The target is an SCP2 domain-containing protein from Actinomycetes.

Target sequence: MTTPVLSPEWMQTYGELWNNTEATRQGLKKLSMVIEYRLAEDESRAGQIQVVLGEVVRAGAPADGVKPEFVLTANTDTWQRLGLGELPAAKAMVTREVKFRGPMAVAMANLPSLEAAMKMMGQIDGTDWSV

Starting minibinder: NNLSYEELLALGEEVVEETGSIPILYIYEFLKYAIELKENQGEFLDEETKEMIEEIIKYARIVIQKEAKKLAAQ

The predicted pose of the binder on its target:
């Protein structure tokens, strides 16, 4: 059985993994924000998490009326390479393979944990990367 | 303190080596990618990318110089 990348079900699994991963849960324990991931090929394919003091407290489709602090947009090949650790997140952001909208200083202050968050995308068994 | 990019990269490498800090290593690598892109493709980059690169370099310079000052005080 496969689960489409960034689907509500996929995002729930991602949030559970985040909460059980020290690099994200503990590494970001001072961070509270809404993070949204988008597919460049189809922007209706977006997933959102709400992080409160490092813990994902909501994961699923973008919530109505909620403005995310971080928005990351990339095609499925890029998301897959990030998840497999084949593309460093910093390089992807600089080259615009991942289009980032949000406070850059906050992203840079938290890079190790955000890199871990990107690599978690490759740790979800049965991900359907097709668009 | 307006170090050249070459001087800033050398300082960043030294700070990473002396501290062994993973967060600083990531900032140094982000700086390295940003400078490389600016120097290799500069005028061909769109304005949003140019602004992002300058923001990255500005932040990395602050962090690296702050850490270097702390090391000098030890």
């Amino acid at each position: 059985m496969t689960t489409p990348v960034l689907s509500p079900e996929w995002m729930q699994t991602y949030g559970e993994l985040w909460n059980n991963t020290e690099a994200t849960r503990q590494g970001l324990k001072k961070l509270s924000m809404v993070i949204e991931y988008r597919l460049a090929e189809d922007e209706s394919r977006a997933g959102q998490i709400q992080v409160v003091l490092g813990e994902v407290v909501r994961a699923g489709a973008p919530a109505d009326g909620v403005k995310p602090e971080f928005v990351l947009t990339a095609n499925t090949d890029t998301w897959q390479r990030l998840g497999l650790g084949e593309l460093p997140a910093a390089k992807a952001m600089v080259t615009r393979e991942v289009k980032f909208r949000g406070p850059m200083a906050v992203a840079m202050a938290n890079l190790p944990s955000l890199e871990a968050a990107m690599k978690m995308m490759g740790q979800i068994d049965g991900t359907d990367w097709s668009v | 303190n307006n170090l050249s990019y070459e001087e800033l990269l050398a300082l960043g490498e030294e700070v990473v080596e002396e501290t062994g800090s993973i967060p600083i290593l990531y900032i140094y690598e982000f700086l390295k990618y940003a400078i490389e892109l600016k120097e290799n493709q500069g005028e061909f980059l769109d304005e949003e990318t140019k602004e992002m690169i300058e923001e990255i370099i500005k932040y990395a310079r602050i962090v690296i110089q702050k850490e270097a000052k702390k090391l000098a005080a030890q």

All structures and outcomes here are computed predictions, untested by experiment.

The first round makes the binder mutation I56Y. Think of it as a large downgrade to predicted binding against the starting design, which serves as the reference. I56, in helix 3, rests against the target's methionines M104 and M108, whereas with tyrosine the model finds no reliable binding mode. A rigid ring with a polar tip probably fits poorly in this greasy space.

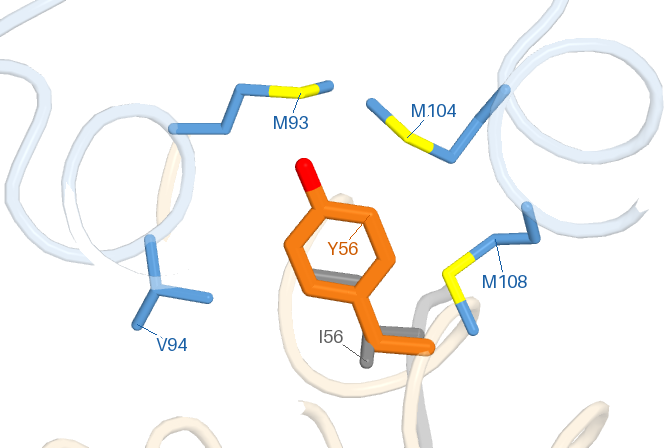
I56Y beside the target's M93, V94, M104 and M108, with the old side chain gray, the new one orange and target residues blue. The close-ups each come from a single predicted structure, whose polar contacts are dashed; the text follows the consensus of the predictions, so the two can differ.

The predicted binding outcome for I56A, compared with the reference, is a loss. Again the binder has no dependable placement. Alanine likely leaves a gap against the target's M104 and M108, so this position appears sensitive to both too little bulk and too much.

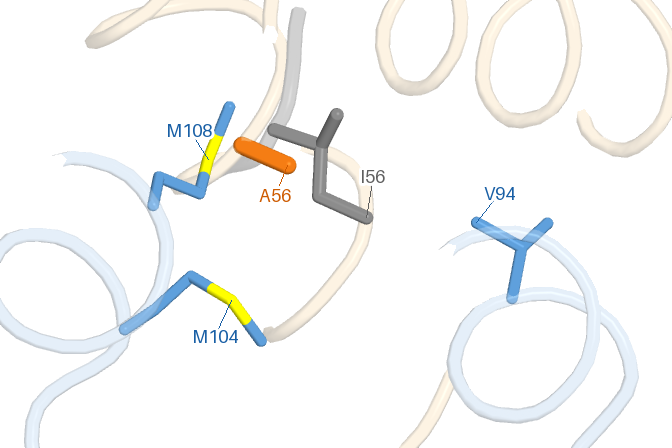
I56A with the target's V94, M104 and M108.

In the presence of E55Y, predicted binding appears unaffected. E55, in helix 3, lies against the target's M104. Tyrosine keeps that contact, reaches A105 and hydrogen-bonds to its backbone, but the binder's M52 loses touch with the target's R96. Added contacts need not bring a net gain, and the reference keeps glutamate.

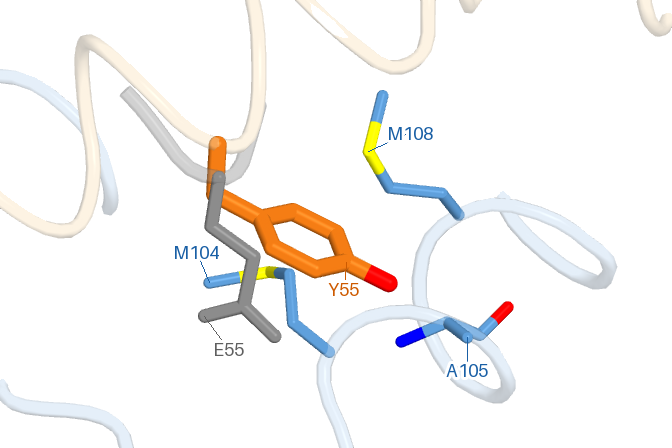
E55Y with the target's M104, A105 and M108.

By prediction, I22F, Y33F and E55D together appear to compromise binding severely. In the reference, I22 meets the target's P112, Y33 covers its A90, K91 and V94, and E55 touches its M104. The variant has no convincing docked arrangement, and the effects of a bulkier residue, a missing hydroxyl and a shorter acid cannot be separated.

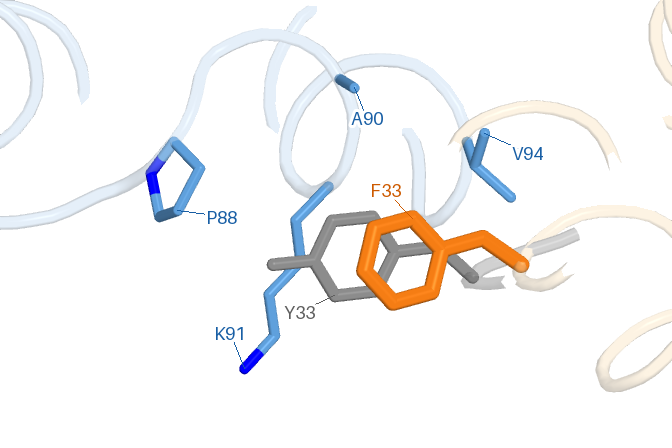
Y33F with the target's P88, A90, K91 and V94.

Think of E55R as a downgrade to predicted binding. Arginine gives up glutamate's contact with the target's M104 and finds no lasting replacement, while the binder's M52 loses the target's M93, V94 and R96. The long, positive side chain may unsettle how this stretch of helix 3 sits.

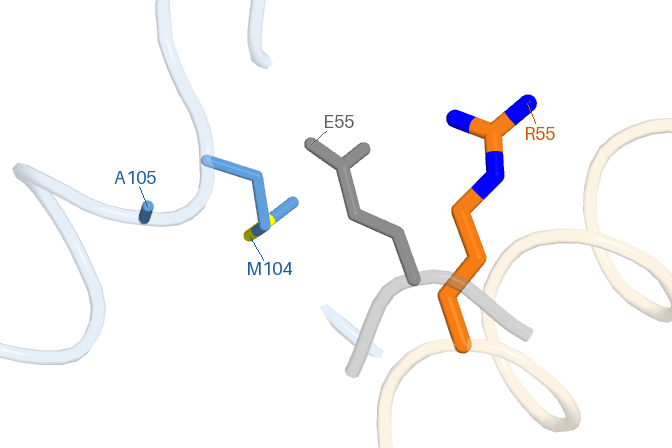
E55R with the target's M104 and A105.

For Y26V, the computed binding outcome is a loss. Y26, in helix 2, spreads across the target's L111, P112 and E115; with valine, the binder's placement becomes uncertain. A short, branched side chain presumably cannot span that surface.

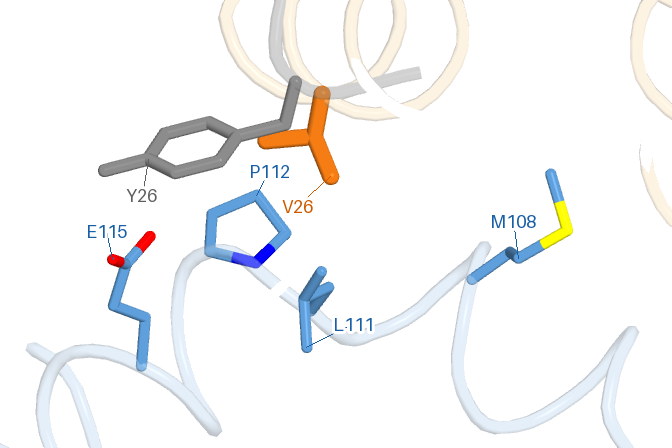
Y26V with the target's M108, L111, P112 and E115.

With E55Q present, modelled binding appears unchanged. Glutamine, similar in size to glutamate but neutral, leans on the target's M104 in the same way. The negative charge therefore seems dispensable, though removing it offers no advantage and the reference stands.

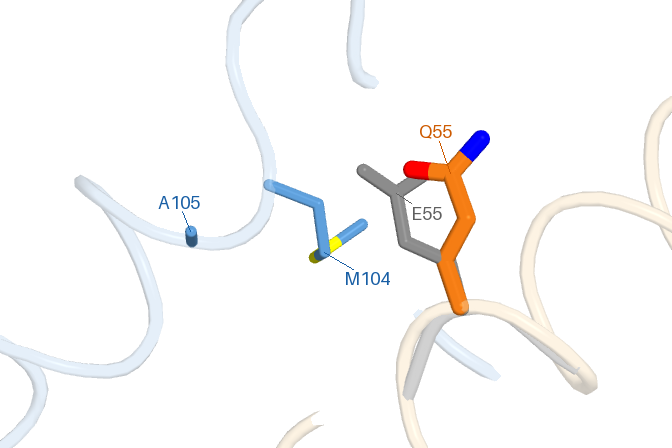
E55Q with the target's M104 and A105.

In the model, T19S, N40E and I62M together appear to boost binding greatly. These positions lie in helices 1, 2 and 3, respectively, and none holds a persistent contact with the target before or after. Contacts thus do not explain the gain, which might come from the binder's own folding or helix packing. All three mutations enter the new reference.

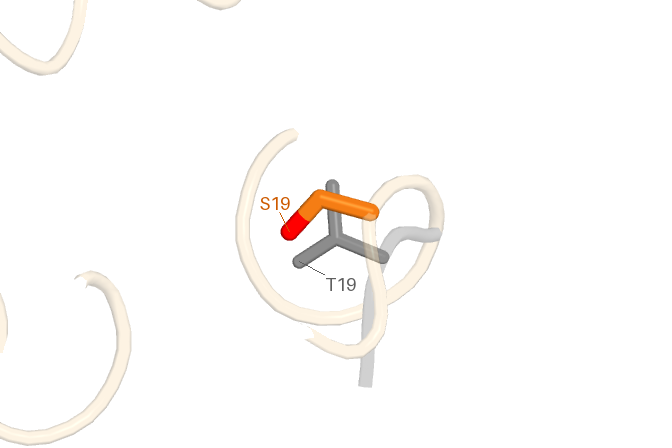
T19S, with no target residue near enough to be drawn.

Think of Y26F as a downgrade to expected binding. Phenylalanine touches the same target residues as tyrosine, L111, P112 and E115, so the contacts give no clear reason. The hydroxyl may suit the polar surroundings of E115. Together with the valine result, this suggests that both ring and hydroxyl matter.

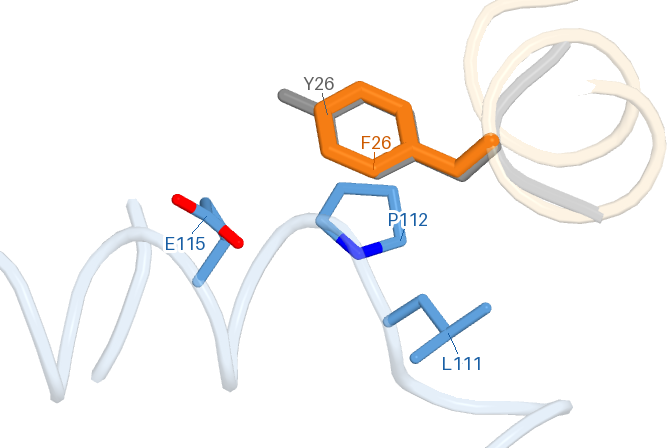
Y26F with the target's L111, P112 and E115.

The predicted binding outcome for the reversion S19T is a loss against the reference. Neither residue engages the target steadily, so the cause is presumably indirect. This round isolates one of the three mutations adopted together and suggests that S19 contributed to their gain, leaving the roles of E40 and M62 unknown.

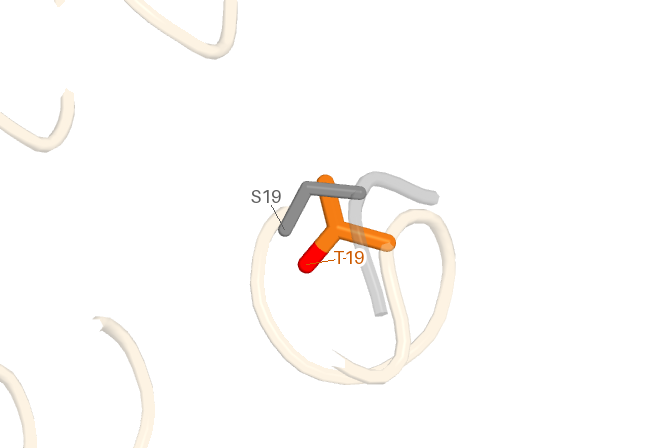
S19T, with no target residue within drawing range.

In the presence of P23L, predicted binding appears enhanced. P23, early in helix 2, only grazes the target's P112, whereas leucine settles against both A109 and P112. Its longer nonpolar side chain plausibly covers hydrophobic surface that proline could not reach. L23 joins the reference.

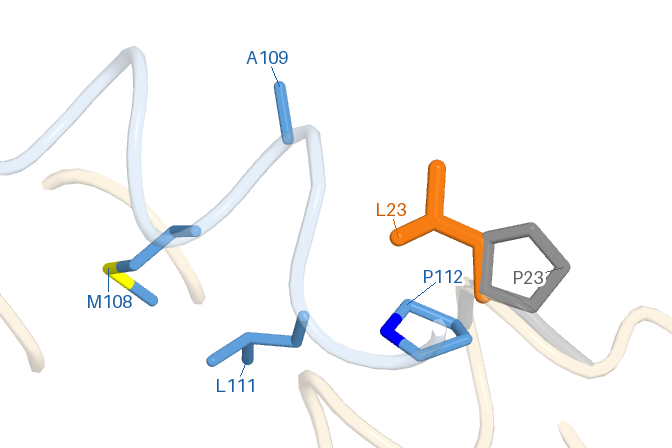
P23L with the target's M108, A109, L111 and P112.

According to the prediction, F30H appears to compromise binding severely. F30, in helix 2, sits amid the target's A90, M93, V94, M104, M108 and L111. Histidine keeps A90, M108 and L111 but loses the rest, and new contacts from the binder's I27 to the target's M108 and from its A34 to the target's V94 do not compensate. A smaller, polar ring probably underfills this hydrophobic hollow and is costly to remove from water.

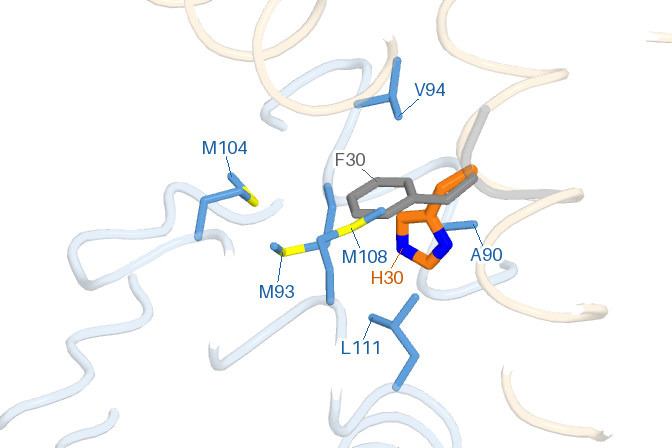
F30H with the target's A90, M93, V94, M104, M108 and L111.

Think of Y33W as an upgrade to predicted binding. Tryptophan preserves this helix 2 position's contacts with the target's A90, K91 and V94 and extends to P88, in a loop. Proline rings pack well against aromatic faces, and the broader indole likely benefits from that extra reach. W33 is carried into the reference.

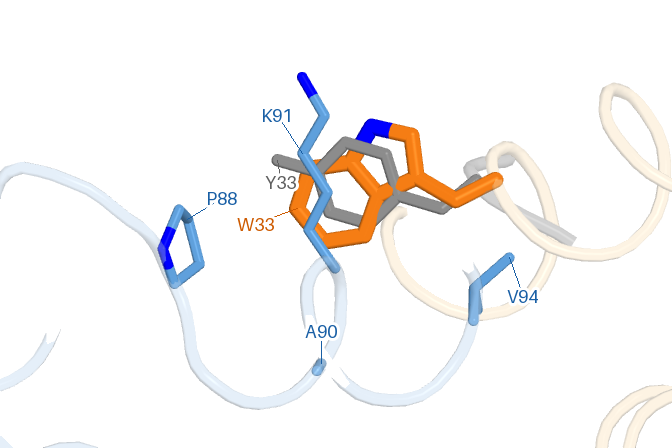
Y33W with the target's P88, A90, K91 and V94.

The computed binding outcome for L37Q, M52L and Y59R combined is a large loss. In the reference, L37 touches the target's V94, M52 lies against its M93, V94 and M104, and Y59 covers its A105, M108 and A109. The variant cannot be placed with confidence. Polar groups now replace two side chains that face nonpolar surface, and a branched residue replaces flexible methionine; any of these could be responsible.

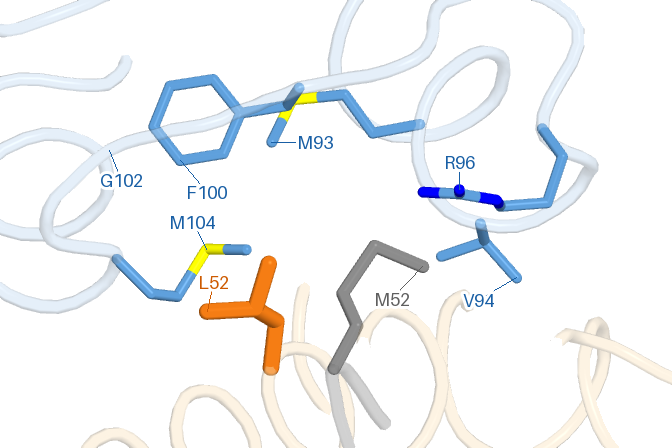
M52L, with the variant laid onto the reference pose, near the target's M93, V94, R96 and M104.

With A34L present, modelled binding appears diminished. A34, in helix 2, just brushes the target's V94, and leucine makes fuller contact with it. The binder's W33 also gains the target's T95, and its I53 gains V94, but F30 loses the target's M93, M104 and L111. The added bulk seems to prop the binder up, trading central packing for peripheral contacts.

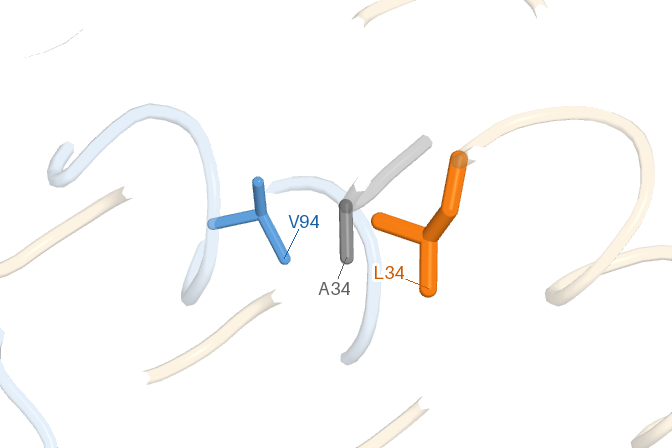
A34L with the target's V94.

By prediction, W33F appears to compromise binding. Phenylalanine retains the target's A90, K91 and V94 but falls short of P88. Tyrosine also lacks that contact, which supports the inference that tryptophan's advantage lies in its reach.

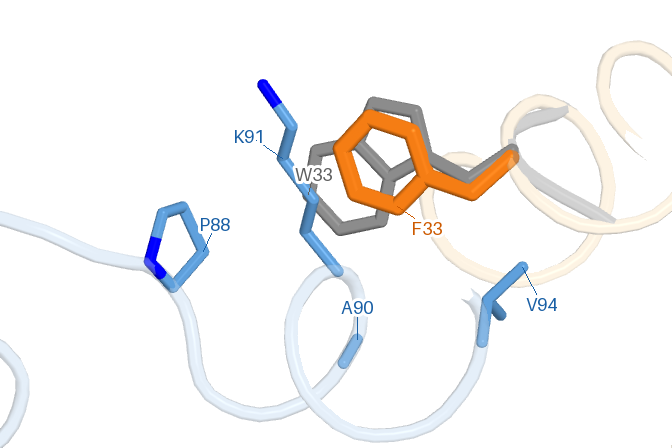
W33F with the target's P88, A90, K91 and V94.

Think of E48L, E55A and Y59L together as a large downgrade to predicted binding. They remove E48's salt bridge to the target's R96, shorten the side chain beside its M104 and take away the ring over its A105, M108 and A109. No trustworthy complex emerges. The individual costs are unknown, but making helix 3 more hydrophobic is evidently not enough.

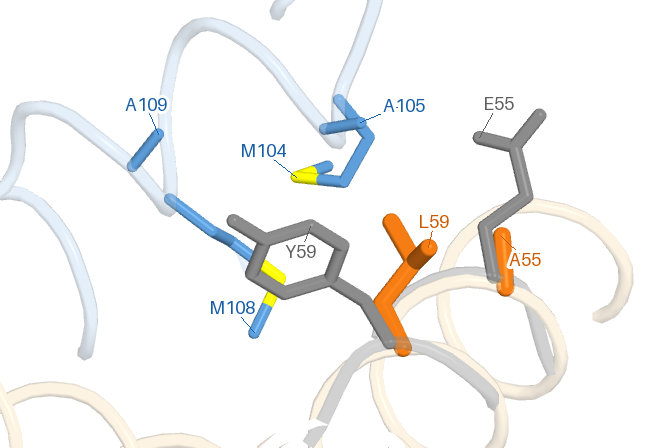
Y59L and E55A, with the variant laid onto the reference pose, near the target's M104, A105, M108 and A109.

For E55D, Y59W and A60L combined, the predicted binding outcome is a large loss. In the reference, E55 meets the target's M104, Y59 spans its A105, M108 and A109, and A60 skims its M108. The model cannot settle on a position for the variant. Crowding near M108 is plausible, as is aspartate's poor helix-forming tendency, but neither is tested alone.

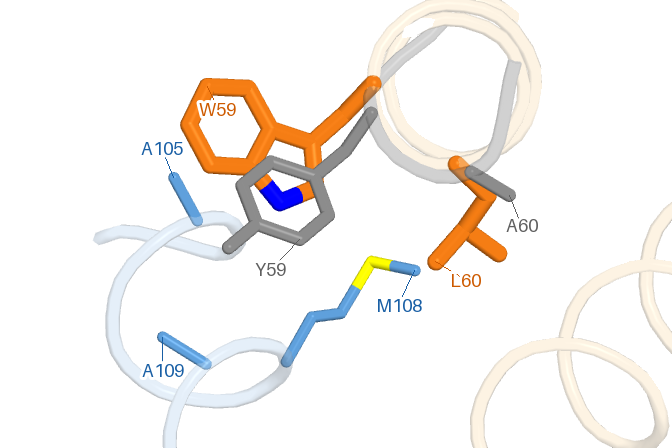
Y59W and A60L, with the variant laid onto the reference pose, near the target's A105, M108 and A109.

In the presence of A34K, I56F and A60S, predicted binding appears sharply diminished. The two alanines lightly touch the target's V94 and M108, respectively, while I56 rests on its M104 and M108. The variant lacks a credible binding mode. Phenylalanine may crowd the site as tyrosine seemed to, although a long, charged lysine and a polar serine beside nonpolar surface could also contribute.

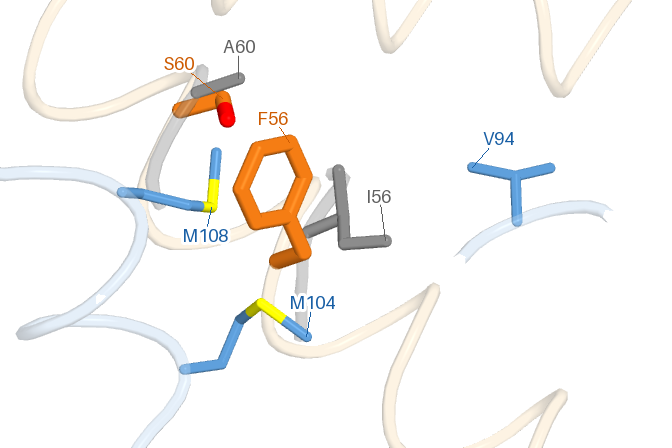
I56F and A60S, with the variant laid onto the reference pose, near the target's V94, M104 and M108.

The best design overall carries T19S, P23L, Y33W, N40E and I62M. Its interface is modelled with confidence, and its predicted binding is far better than that of the starting design.

Final minibinder: NNLSYEELLALGEEVVEESGSILILYIYEFLKWAIELKEEQGEFLDEETKEMIEEIIKYARMVIQKEAKKLAAQ

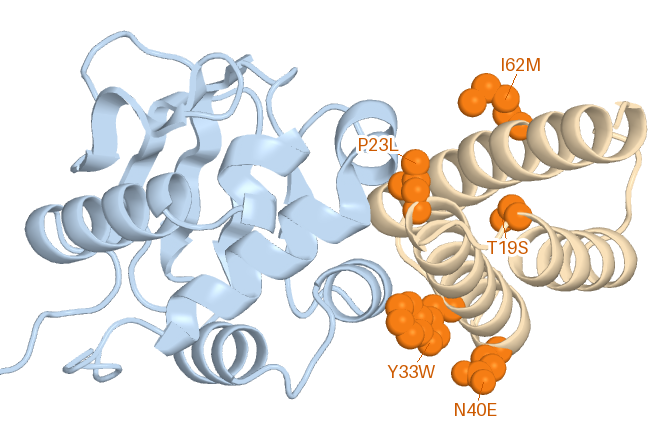
The whole final complex, with the target pale blue, the binder pale orange and side chains that differ from the start shown as orange spheres.

The predictions favor a binder whose helices 2 and 3 fit closely over the target's nonpolar patch around M93, V94, M104 and M108. At the center, they favor phenylalanine at binder position 30 and a medium-sized aliphatic residue, isoleucine, at 56. Toward the edges, they favor tryptophan at 33 to reach the target's P88, leucine at 23 against its A109 and P112, and tyrosine at 26 across its L111, P112 and E115.

The binder's I22, L37, M52 and Y59 complete the packing, while E48 and T49 meet the target's R96 with a salt bridge and a hydrogen bond. None of these was changed alone, so their individual requirements remain uncertain. Binder position 55 accepts glutamate, glutamine or tyrosine, and away from the interface serine is preferred to threonine at 19.

The predictions disfavor a polar ring at binder position 30, alanine or tyrosine at 56, loss of the hydroxyl or ring at 26, arginine at 55 and added bulk at 34. Larger side chains are favored where they reach new target surface while leaving the packing around F30 intact.